The target is a DUF4398 domain-containing protein from Myxococcota.

Target sequence, possibly a single domain: MAAAQPHPQPHPRSRTRLPRWLAVLLWTLFAGCGPTIYTVHVLPASRVVEQAEEAGAAEHAPYEYHYAAEHLKKAREEAAEASYQDAIRHAGVAEEYGVKARDLARRRLREMGR

Starting nanobody, numbered sequentially along its chain: QVQLVESGGGSVQAGGSLRLSCAASGNTSSLLAMGWFRQGPGKEREGVASILIEFDVTYYTDSVKGRFTISQDNAKNTIYLQMNSLKPEDTAMYFCAGNSQPIGLPLDPSNYDYWGRGTQVTVSS

A model of the two together, with the target as the first chain:
Amino acid sequence: MAAAQPHPQPHPRSRTRLPRWLAVLLWTLFAGCGPTIYTVHVLPASRVVEQAEEAGAAEHAPYEYHYAAEHLKKAREEAAEASYQDAIRHAGVAEEYGVKARDLARRRLREMGR
Amino acid sequence: QVQLVESGGGSVQAGGSLRLSCAASGNTSSLLAMGWFRQGPGKEREGVASILIEFDVTYYTDSVKGRFTISQDNAKNTIYLQMNSLKPEDTAMYFCAGNSQPIGLPLDPSNYDYWGRGTQVTVSS
């Protein structure tokens, strides 16, 4: 059996222990999939709220439009504070109501012959 | 379920003021919008003022702008309507209404799910 390995075994400490601040940093980086996930959610929310505004939703669907716009604003505020779970939630609401606002405003424009 | 109870109605001479209150109870966390509506004799119910609770965004019908103010106290689950410079045309039954989905036009009564019993406001000339 010649596990006659003439060198010292690779020392078992090759896996460094994470100091508490690195564990916190890795936790924030692992929760820091939040900036990427936030971006994936905020971009469509921003786009649809802009589309709703362009369709005249402030006049034709004011509840949905303002609700969407305020949630989008809150999403950006939360992201600026690194509160990405809350920011993603607000972006989701903003997108949902932005779509409703846009579609209602476009429907009302068609009904008005525009 | 949400229950809405209005108070503060009464009789006042033209030019006077009244303050209406609407206290919400029950599952009040589901309320996203609240408002005041009124119905005069032989008329359809019309929107007066409404508010998006979370963001304090307000809406008013043109005939009350500058005279009426909607406000809220979230700690008490209560909205208010301060009515100044009252006119005989403001005579109506005033209703509090609530909505769990801010959909449609904010002063359209068909968009509100919960209604109070109303409080009478009478403005004499």

Every structure and binding outcome here comes from computed predictions of the interface, not from measurement.

True or false: with Tyr59His + Gly104Glu, the binder is predicted to bind less well than the parent sequence (the best design so far)? True, predicted binding weakens. In the parent, CDR2's Tyr59 packs against target Tyr63 and His66 and hydrogen-bonds to His66 and the Pro62 backbone, while CDR3's Gly104 makes a backbone hydrogen bond to target Glu64. The candidate has no reliable pose. Histidine may fall short of tyrosine's reach, and glutamate may crowd or repel Glu64.

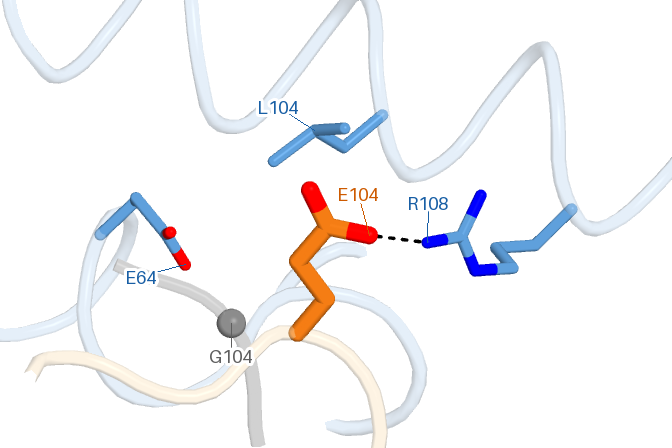
Gly104Glu near target Glu64, Leu104 and Arg108, with the old side chain gray, the new one orange and target residues blue. Dashes in these pictures mark polar contacts in a single prediction; the description keeps to bonds found in a majority of the models.

Good or bad for predicted binding: Ser50Gly + Phe55Met? Bad. Both positions lie in CDR2, where Ser50 hydrogen-bonds to target Tyr63 and Phe55 rests on target Tyr67, Glu70 and His71. The candidate gives up both a hydroxyl and a flat aromatic ring, which may be why it cannot be placed with confidence.

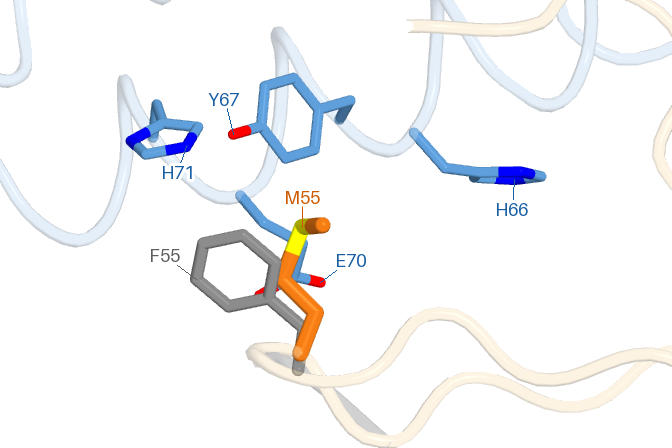
Phe55Met overlaid on the parent's pose, with target His66, Tyr67, Glu70 and His71.

Does the Ile103Pro + Leu105Arg variant enhance predicted binding? No, it reduces it. In the parent's CDR3, Ile103 only grazes target Tyr63 and Glu64, while Leu105 lies against target His60 and Pro62. The candidate's position is uncertain. Proline could distort the loop, and arginine puts a charge where a nonpolar side chain sat.

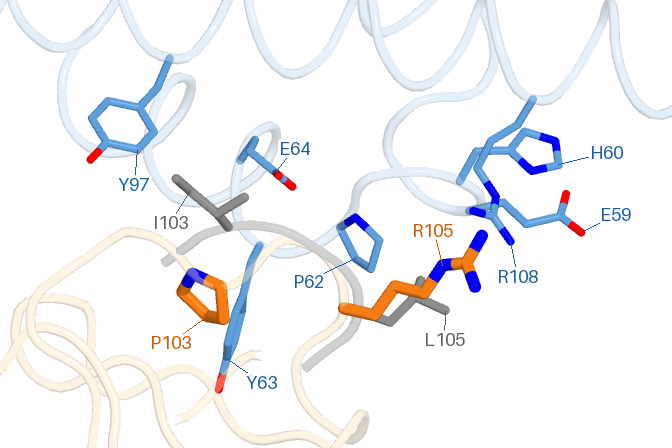
Ile103Pro + Leu105Arg overlaid on the parent's pose, near target His60, Pro62, Tyr63 and Glu64.

Predicted gain, loss or no change from Leu105Asn + Pro106Leu? A large gain, and this candidate becomes the parent sequence. Asn105 has no lasting contact, giving up leucine's hold on target His60 and Pro62. Leu106 touches target Pro62, where proline touched both Pro62 and Tyr63. These local changes do not explain the gain, but the binder also settles differently, and its Glu54 acquires a hydrogen bond to target Tyr63. Removing proline may free CDR3 to fit better.

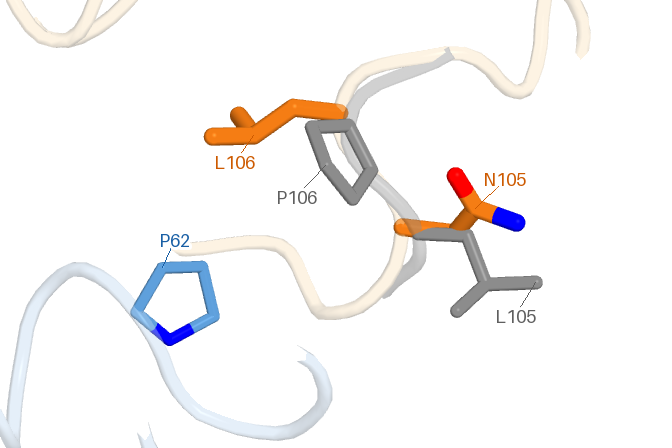
Leu105Asn + Pro106Leu beside target Pro62, with the earlier binder overlaid on the candidate's pose.

True or false: Leu32Pro + Phe55Ser + Leu106Ile leaves a weaker predicted binder than the parent sequence? True, and by a wide margin. In the current parent, CDR1's Leu32 meets target Tyr63, Phe55 spans target Tyr63, His66, Tyr67 and Glu70, and Leu106 covers target Pro62. No dependable pose emerges for the candidate. Serine is too small to replace that ring, though proline or isoleucine could also disturb the fit.

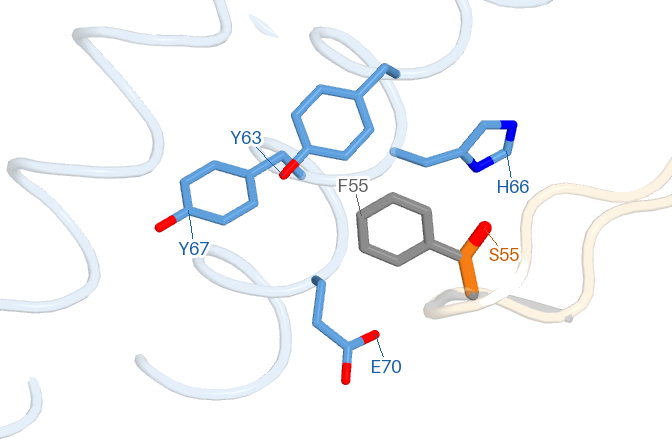
Phe55Ser overlaid on the parent's pose, with target Tyr63, His66, Tyr67 and Glu70.

Is Leu32Ile + Asn99Val good or bad for modelled binding? Bad. The binder adopts a different pose, with Ile32 against target Tyr67 instead of Tyr63. Position 99, in CDR3, has no consistent target contact as either residue. The rearrangement may be the cost, but the contacts do not reveal which substitution causes it.

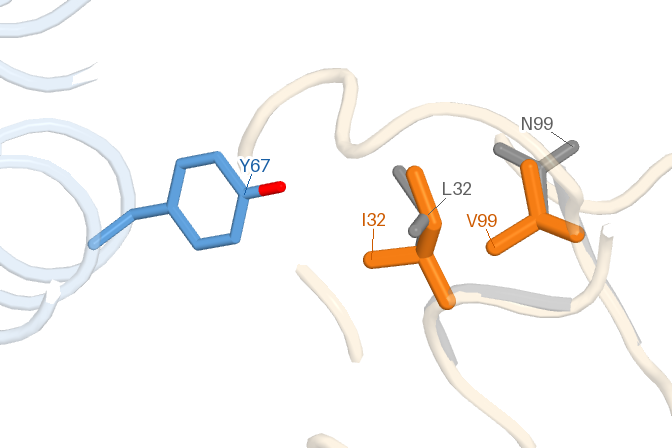
Leu32Ile + Asn99Val with target Tyr67, the earlier binder overlaid on the candidate's pose.

Is the Ile103His + Leu106Arg variant expected to bind more tightly? No, predicted binding falls sharply. The parent's Ile103 brushes target Pro62 and its Leu106 packs against it, whereas the candidate finds no convincing pose. Proline's nonpolar ring offers little to histidine or arginine, so replacing both hydrophobic neighbors plausibly spoils this patch.

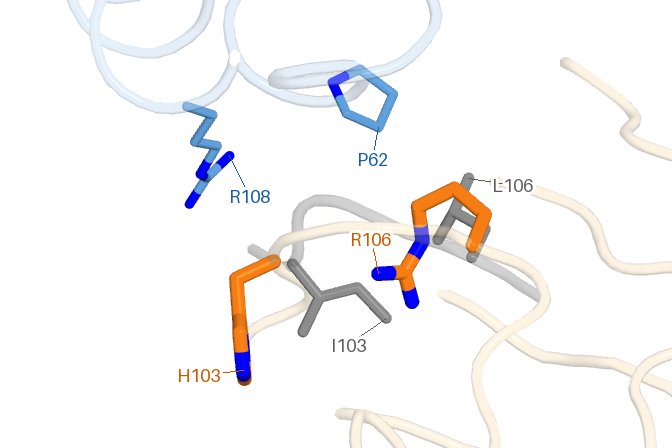
Ile103His + Leu106Arg overlaid on the parent's pose, with target Pro62 and Arg108.

Gain, loss or no change in computed binding from Leu32Ile + Gln101Arg + Ile103Val? Gain, and all three pass into the new parent sequence. This time Ile32 stays on target Tyr63, so its effect seems to depend on context. Neither glutamine nor arginine at CDR3 position 101 holds a target contact. Val103 lightly touches target His60 and Arg108 as well as Pro62. The smaller residue may let the loop sit closer, though no single substitution can be credited.

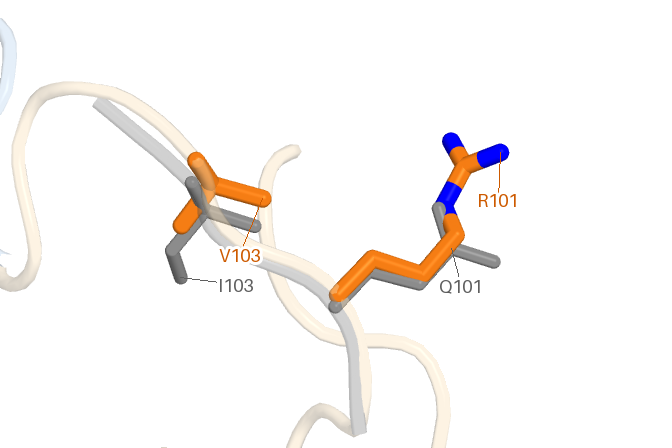
Gln101Arg + Ile103Val, with no target residue near enough to be drawn.

True or false: with Glu54Val + Pro102Tyr + Asn105Met, predicted binding falls below that of the parent sequence? True, far below. Val54 in CDR2 cannot make glutamate's hydrogen bond to target Tyr63. In CDR3, Pro102 packs on that same tyrosine, whereas Tyr102 merely skims target Glu64. Met105 trades the hydrogen bond that the current parent's Asn105 makes to target Glu59 for packing on Glu59 and His60, and binder Tyr59 picks up target Pro62. These additions apparently cannot offset the losses at Tyr63.

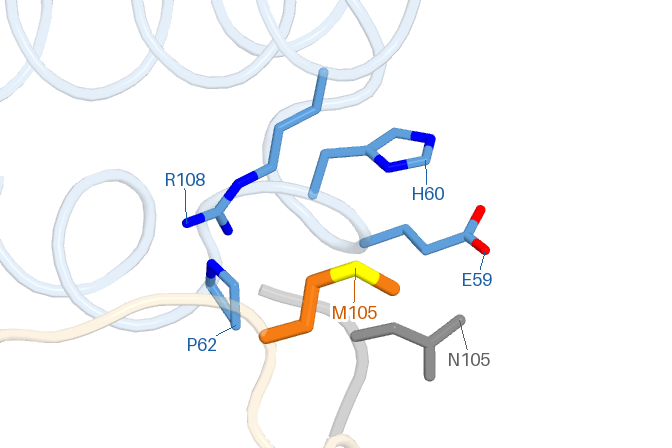
Asn105Met with target Glu59, His60, Pro62 and Arg108.

Good or bad for expected binding: Val103Leu + Gly104Arg? Very bad. The parent's small residues sit lightly against target His60, Pro62 and Arg108, with Gly104 also near target Glu59. In the candidate, Leu103 moves to target Tyr67 and Tyr97, hydrogen-bonding through its backbone to the latter, and Arg104 just reaches target Tyr63 and Glu64. Binder Pro102 loses Tyr63. The added bulk seems to displace the loop, and its new contacts do not compensate.

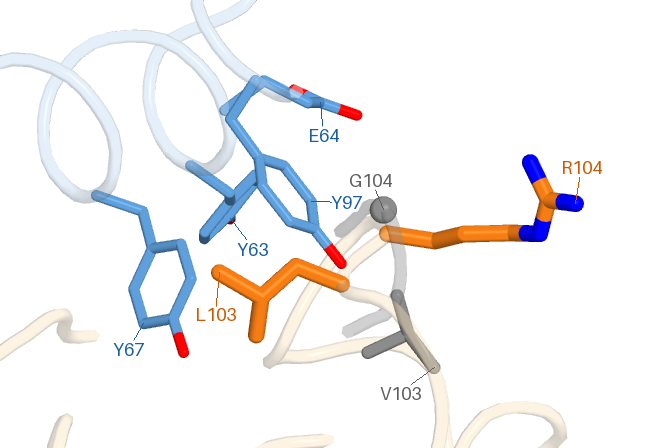
Val103Leu + Gly104Arg with target Tyr63, Glu64, Tyr67 and Tyr97, the earlier binder overlaid on the candidate's pose.

Does Ile32Lys + Phe55Ile enhance modelled binding to the target? No, it greatly reduces it. Both parent residues press on target Tyr63, and Phe55 extends across target His66, Tyr67 and Glu70. The candidate has no trustworthy placement. Lysine brings charge to a hydrophobic contact, and isoleucine, although nonpolar, lacks phenylalanine's broad face.

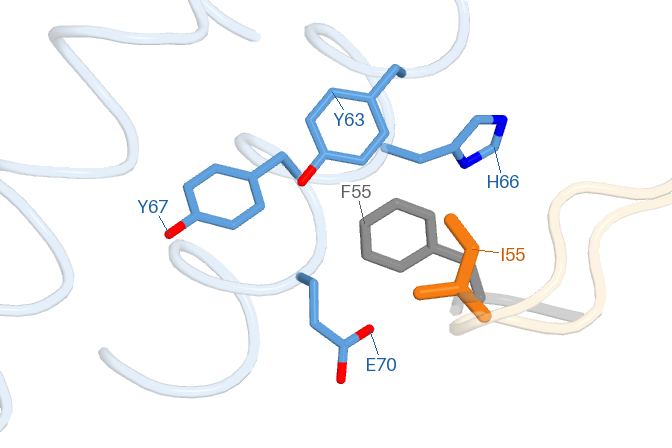
Phe55Ile overlaid on the parent's pose, beside target Tyr63, His66, Tyr67 and Glu70.

Predicted gain, loss or no change from Tyr59Arg + Pro102Arg? Essentially no change, so the parent sequence stays. Arg59 keeps the hydrogen bond that tyrosine now makes to the backbone of target Ala58, but not the one to His66. Arg102 packs against target Tyr63 as proline does. Binder Leu52 loses its contact with His66, and binder Asn105 its bond to target Glu59. Arginine's hydrogen-bonding tip and long aliphatic stem may preserve enough of each role.

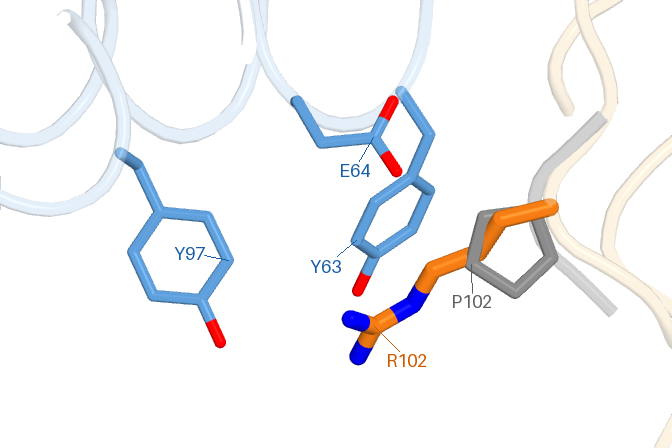
Pro102Arg with target Tyr63, Glu64 and Tyr97.

True or false: Phe55Ser + Val103Ile is predicted to bind less well than the parent sequence? True, much less well. The parent's Phe55 ring covers the target from Tyr63 to Glu70, while Val103 only grazes target His60, Pro62 and Arg108. The candidate's pose is unresolved. Since earlier parents accommodate Ile103, losing the ring is the likelier cause.

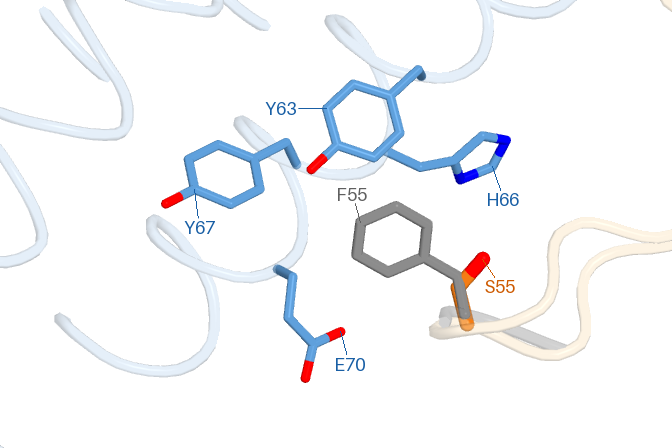
Phe55Ser overlaid on the parent's pose, facing target Tyr63, His66, Tyr67 and Glu70.

Is Asn99Val + Asn105Ile good or bad for predicted binding? Good, and the pair is carried into the parent sequence. Ile105 exchanges asparagine's hydrogen bond to target Glu59 for packing against Glu59 and His60. Val99 still has no stable contact, and binder Tyr59 loses its bond to target His66. Nonpolar packing may be worth more here than a hydrogen bond that competes with water, although Val99 could help indirectly.

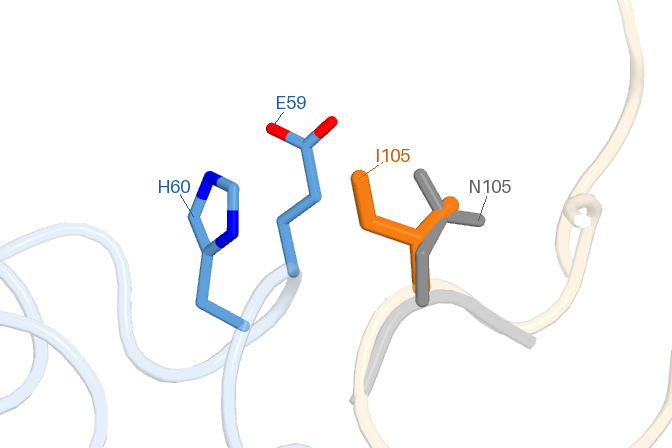
Asn105Ile with target Glu59 and His60.

Does the Leu52Asn + Gly104Tyr + Ile105Leu variant strengthen computed binding? No, it weakens it greatly. In the parent, CDR2's Leu52 nestles against target Pro62, Tyr63 and His66, Gly104 lies close to the target, and Ile105 covers target Glu59 and His60. The candidate cannot be reliably positioned. Asparagine makes a hydrophobic contact polar and tyrosine may not fit in glycine's space, so little can be concluded about the milder change at 105.

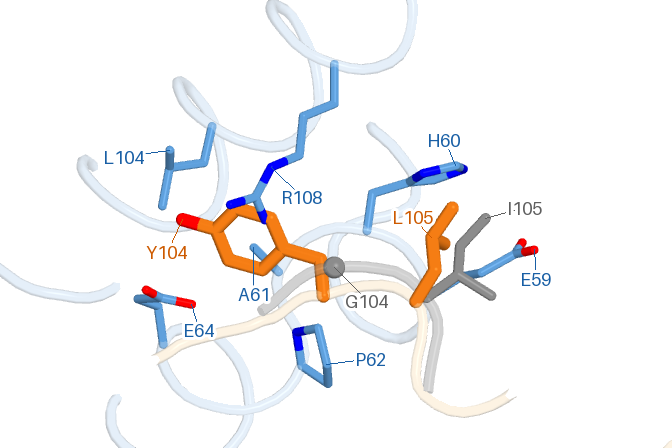
Gly104Tyr + Ile105Leu overlaid on the parent's pose, near target Glu59, His60, Pro62, Glu64 and Arg108.

Expected gain, loss or no change in binding from Val103Ile + Ile105Asn? Loss. Both substitutions restore earlier residues. Ile103 brushes target Pro62 and Arg108 but no longer His60, and Asn105 only skims target Glu59, where isoleucine packs on Glu59 and His60. This supports the value of nonpolar contact at 105 without separating it from the change at 103.

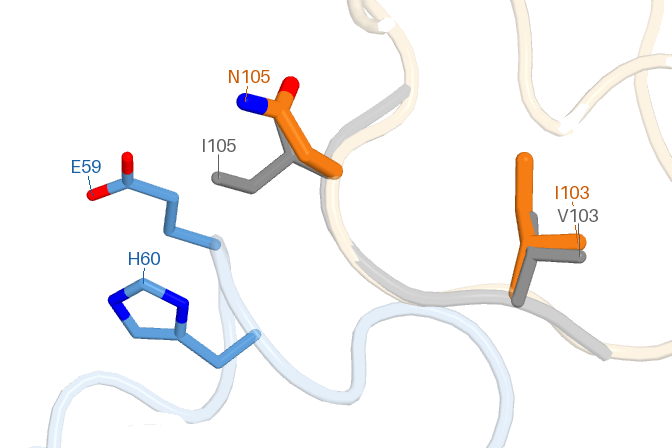
Val103Ile + Ile105Asn with target Glu59 and His60.

True or false: with Leu52Tyr + Val57Tyr, modelled binding no longer matches that of the parent sequence? True, it is far weaker. Leu52 and Val57, both in CDR2, share target His66, and Leu52 also meets target Pro62 and Tyr63. No credible pose is found for the candidate, perhaps because two large rings overfill a space suited to compact side chains.

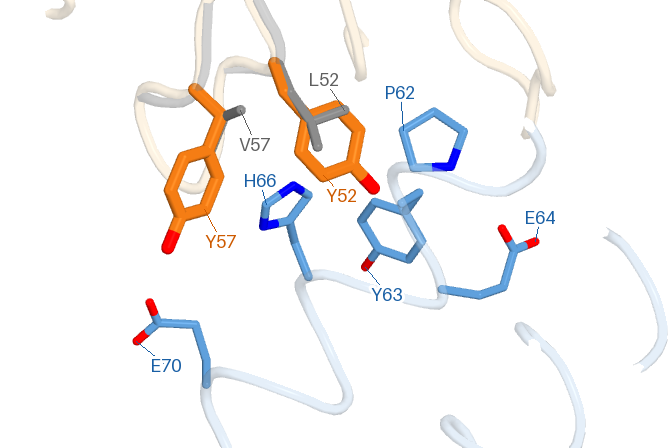
Leu52Tyr + Val57Tyr overlaid on the parent's pose, with target Pro62, Tyr63, Glu64, His66 and Glu70.

Good or bad for computed binding: Ile32Met + Phe55Ile? Very bad. The parent's Ile32 and Phe55 both rest on target Tyr63, and the candidate again lacks a dependable pose. Position 32 stays nonpolar this time, yet the result matches the lysine version. Suspicion therefore falls on the shared loss of the ring that also covers target His66, Tyr67 and Glu70.

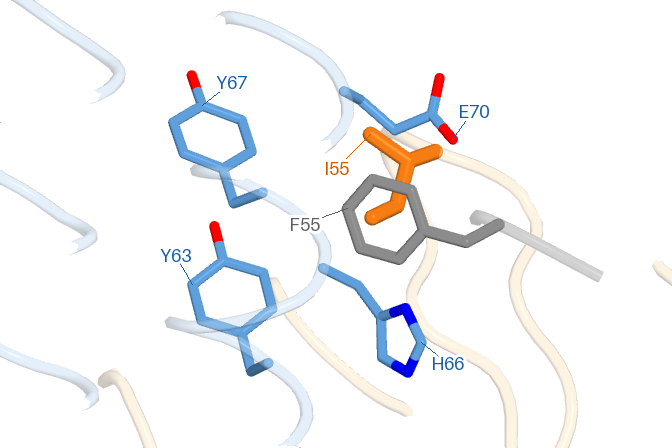
Phe55Ile with target Tyr63, His66, Tyr67 and Glu70.

Does the Leu52Met + Val103Tyr variant enhance predicted binding? No, it reduces it severely. In the parent, Leu52 fits against target Pro62, Tyr63 and His66, and Val103 sits lightly by target His60, Pro62 and Arg108. The candidate's placement is uncertain. Flexible methionine may fit less snugly than leucine, or tyrosine may crowd CDR3.

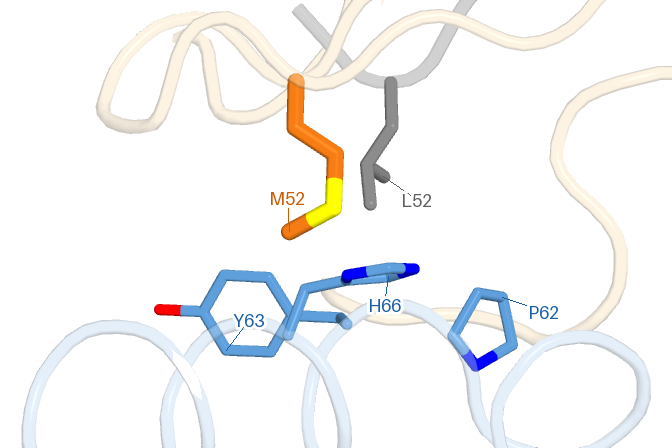
Leu52Met with target Pro62, Tyr63 and His66.

The best design overall is the parent sequence established by Asn99Val + Asn105Ile. It differs from the start by Leu32Ile + Asn99Val + Gln101Arg + Ile103Val + Leu105Ile + Pro106Leu, and is predicted to bind far better, with a confidently modelled interface.

Its sequence is: QVQLVESGGGSVQAGGSLRLSCAASGNTSSLIAMGWFRQGPGKEREGVASILIEFDVTYYTDSVKGRFTISQDNAKNTIYLQMNSLKPEDTAMYFCAGVSRPVGILLDPSNYDYWGRGTQVTVSS

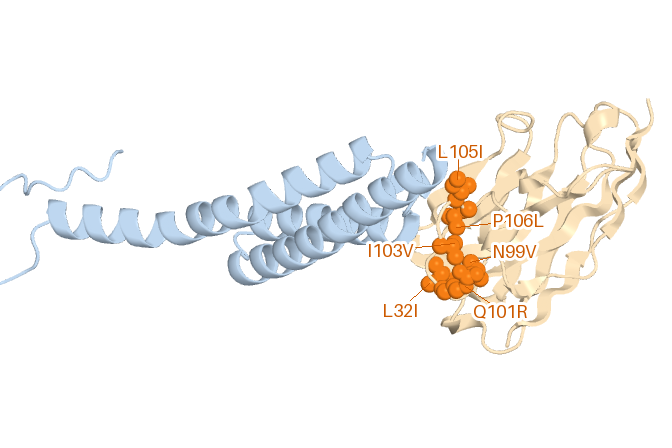
The final complex, with the target pale blue, the binder pale orange and side chains that differ from the start as orange spheres.

The predictions favor mostly nonpolar coverage of the target's helical surface from Ala58 to Glu70, centered on Tyr63. Binder Ile32, Leu52, Phe55 and Pro102 gather around that tyrosine. They favor keeping the aromatic ring at 55 and compact aliphatic residues at 52 and 57, beside target His66. In CDR3, the preferred arrangement has Ile105 on target Glu59 and His60, Leu106 on target Pro62, and small residues at 103 and 104. Binder Tyr59 adds a hydrogen bond to the target's Ala58 backbone, and arginines at 59 and 102 are tolerated together.

The predictions disfavor replacing Phe55 or Leu52, enlarging Gly104, putting a ring at 103 or arginine at 105 or 106, and giving up contacts with target Tyr63 for new ones elsewhere. Because every candidate carries several substitutions, these preferences are inferred from combinations, most firmly where the same pattern recurs.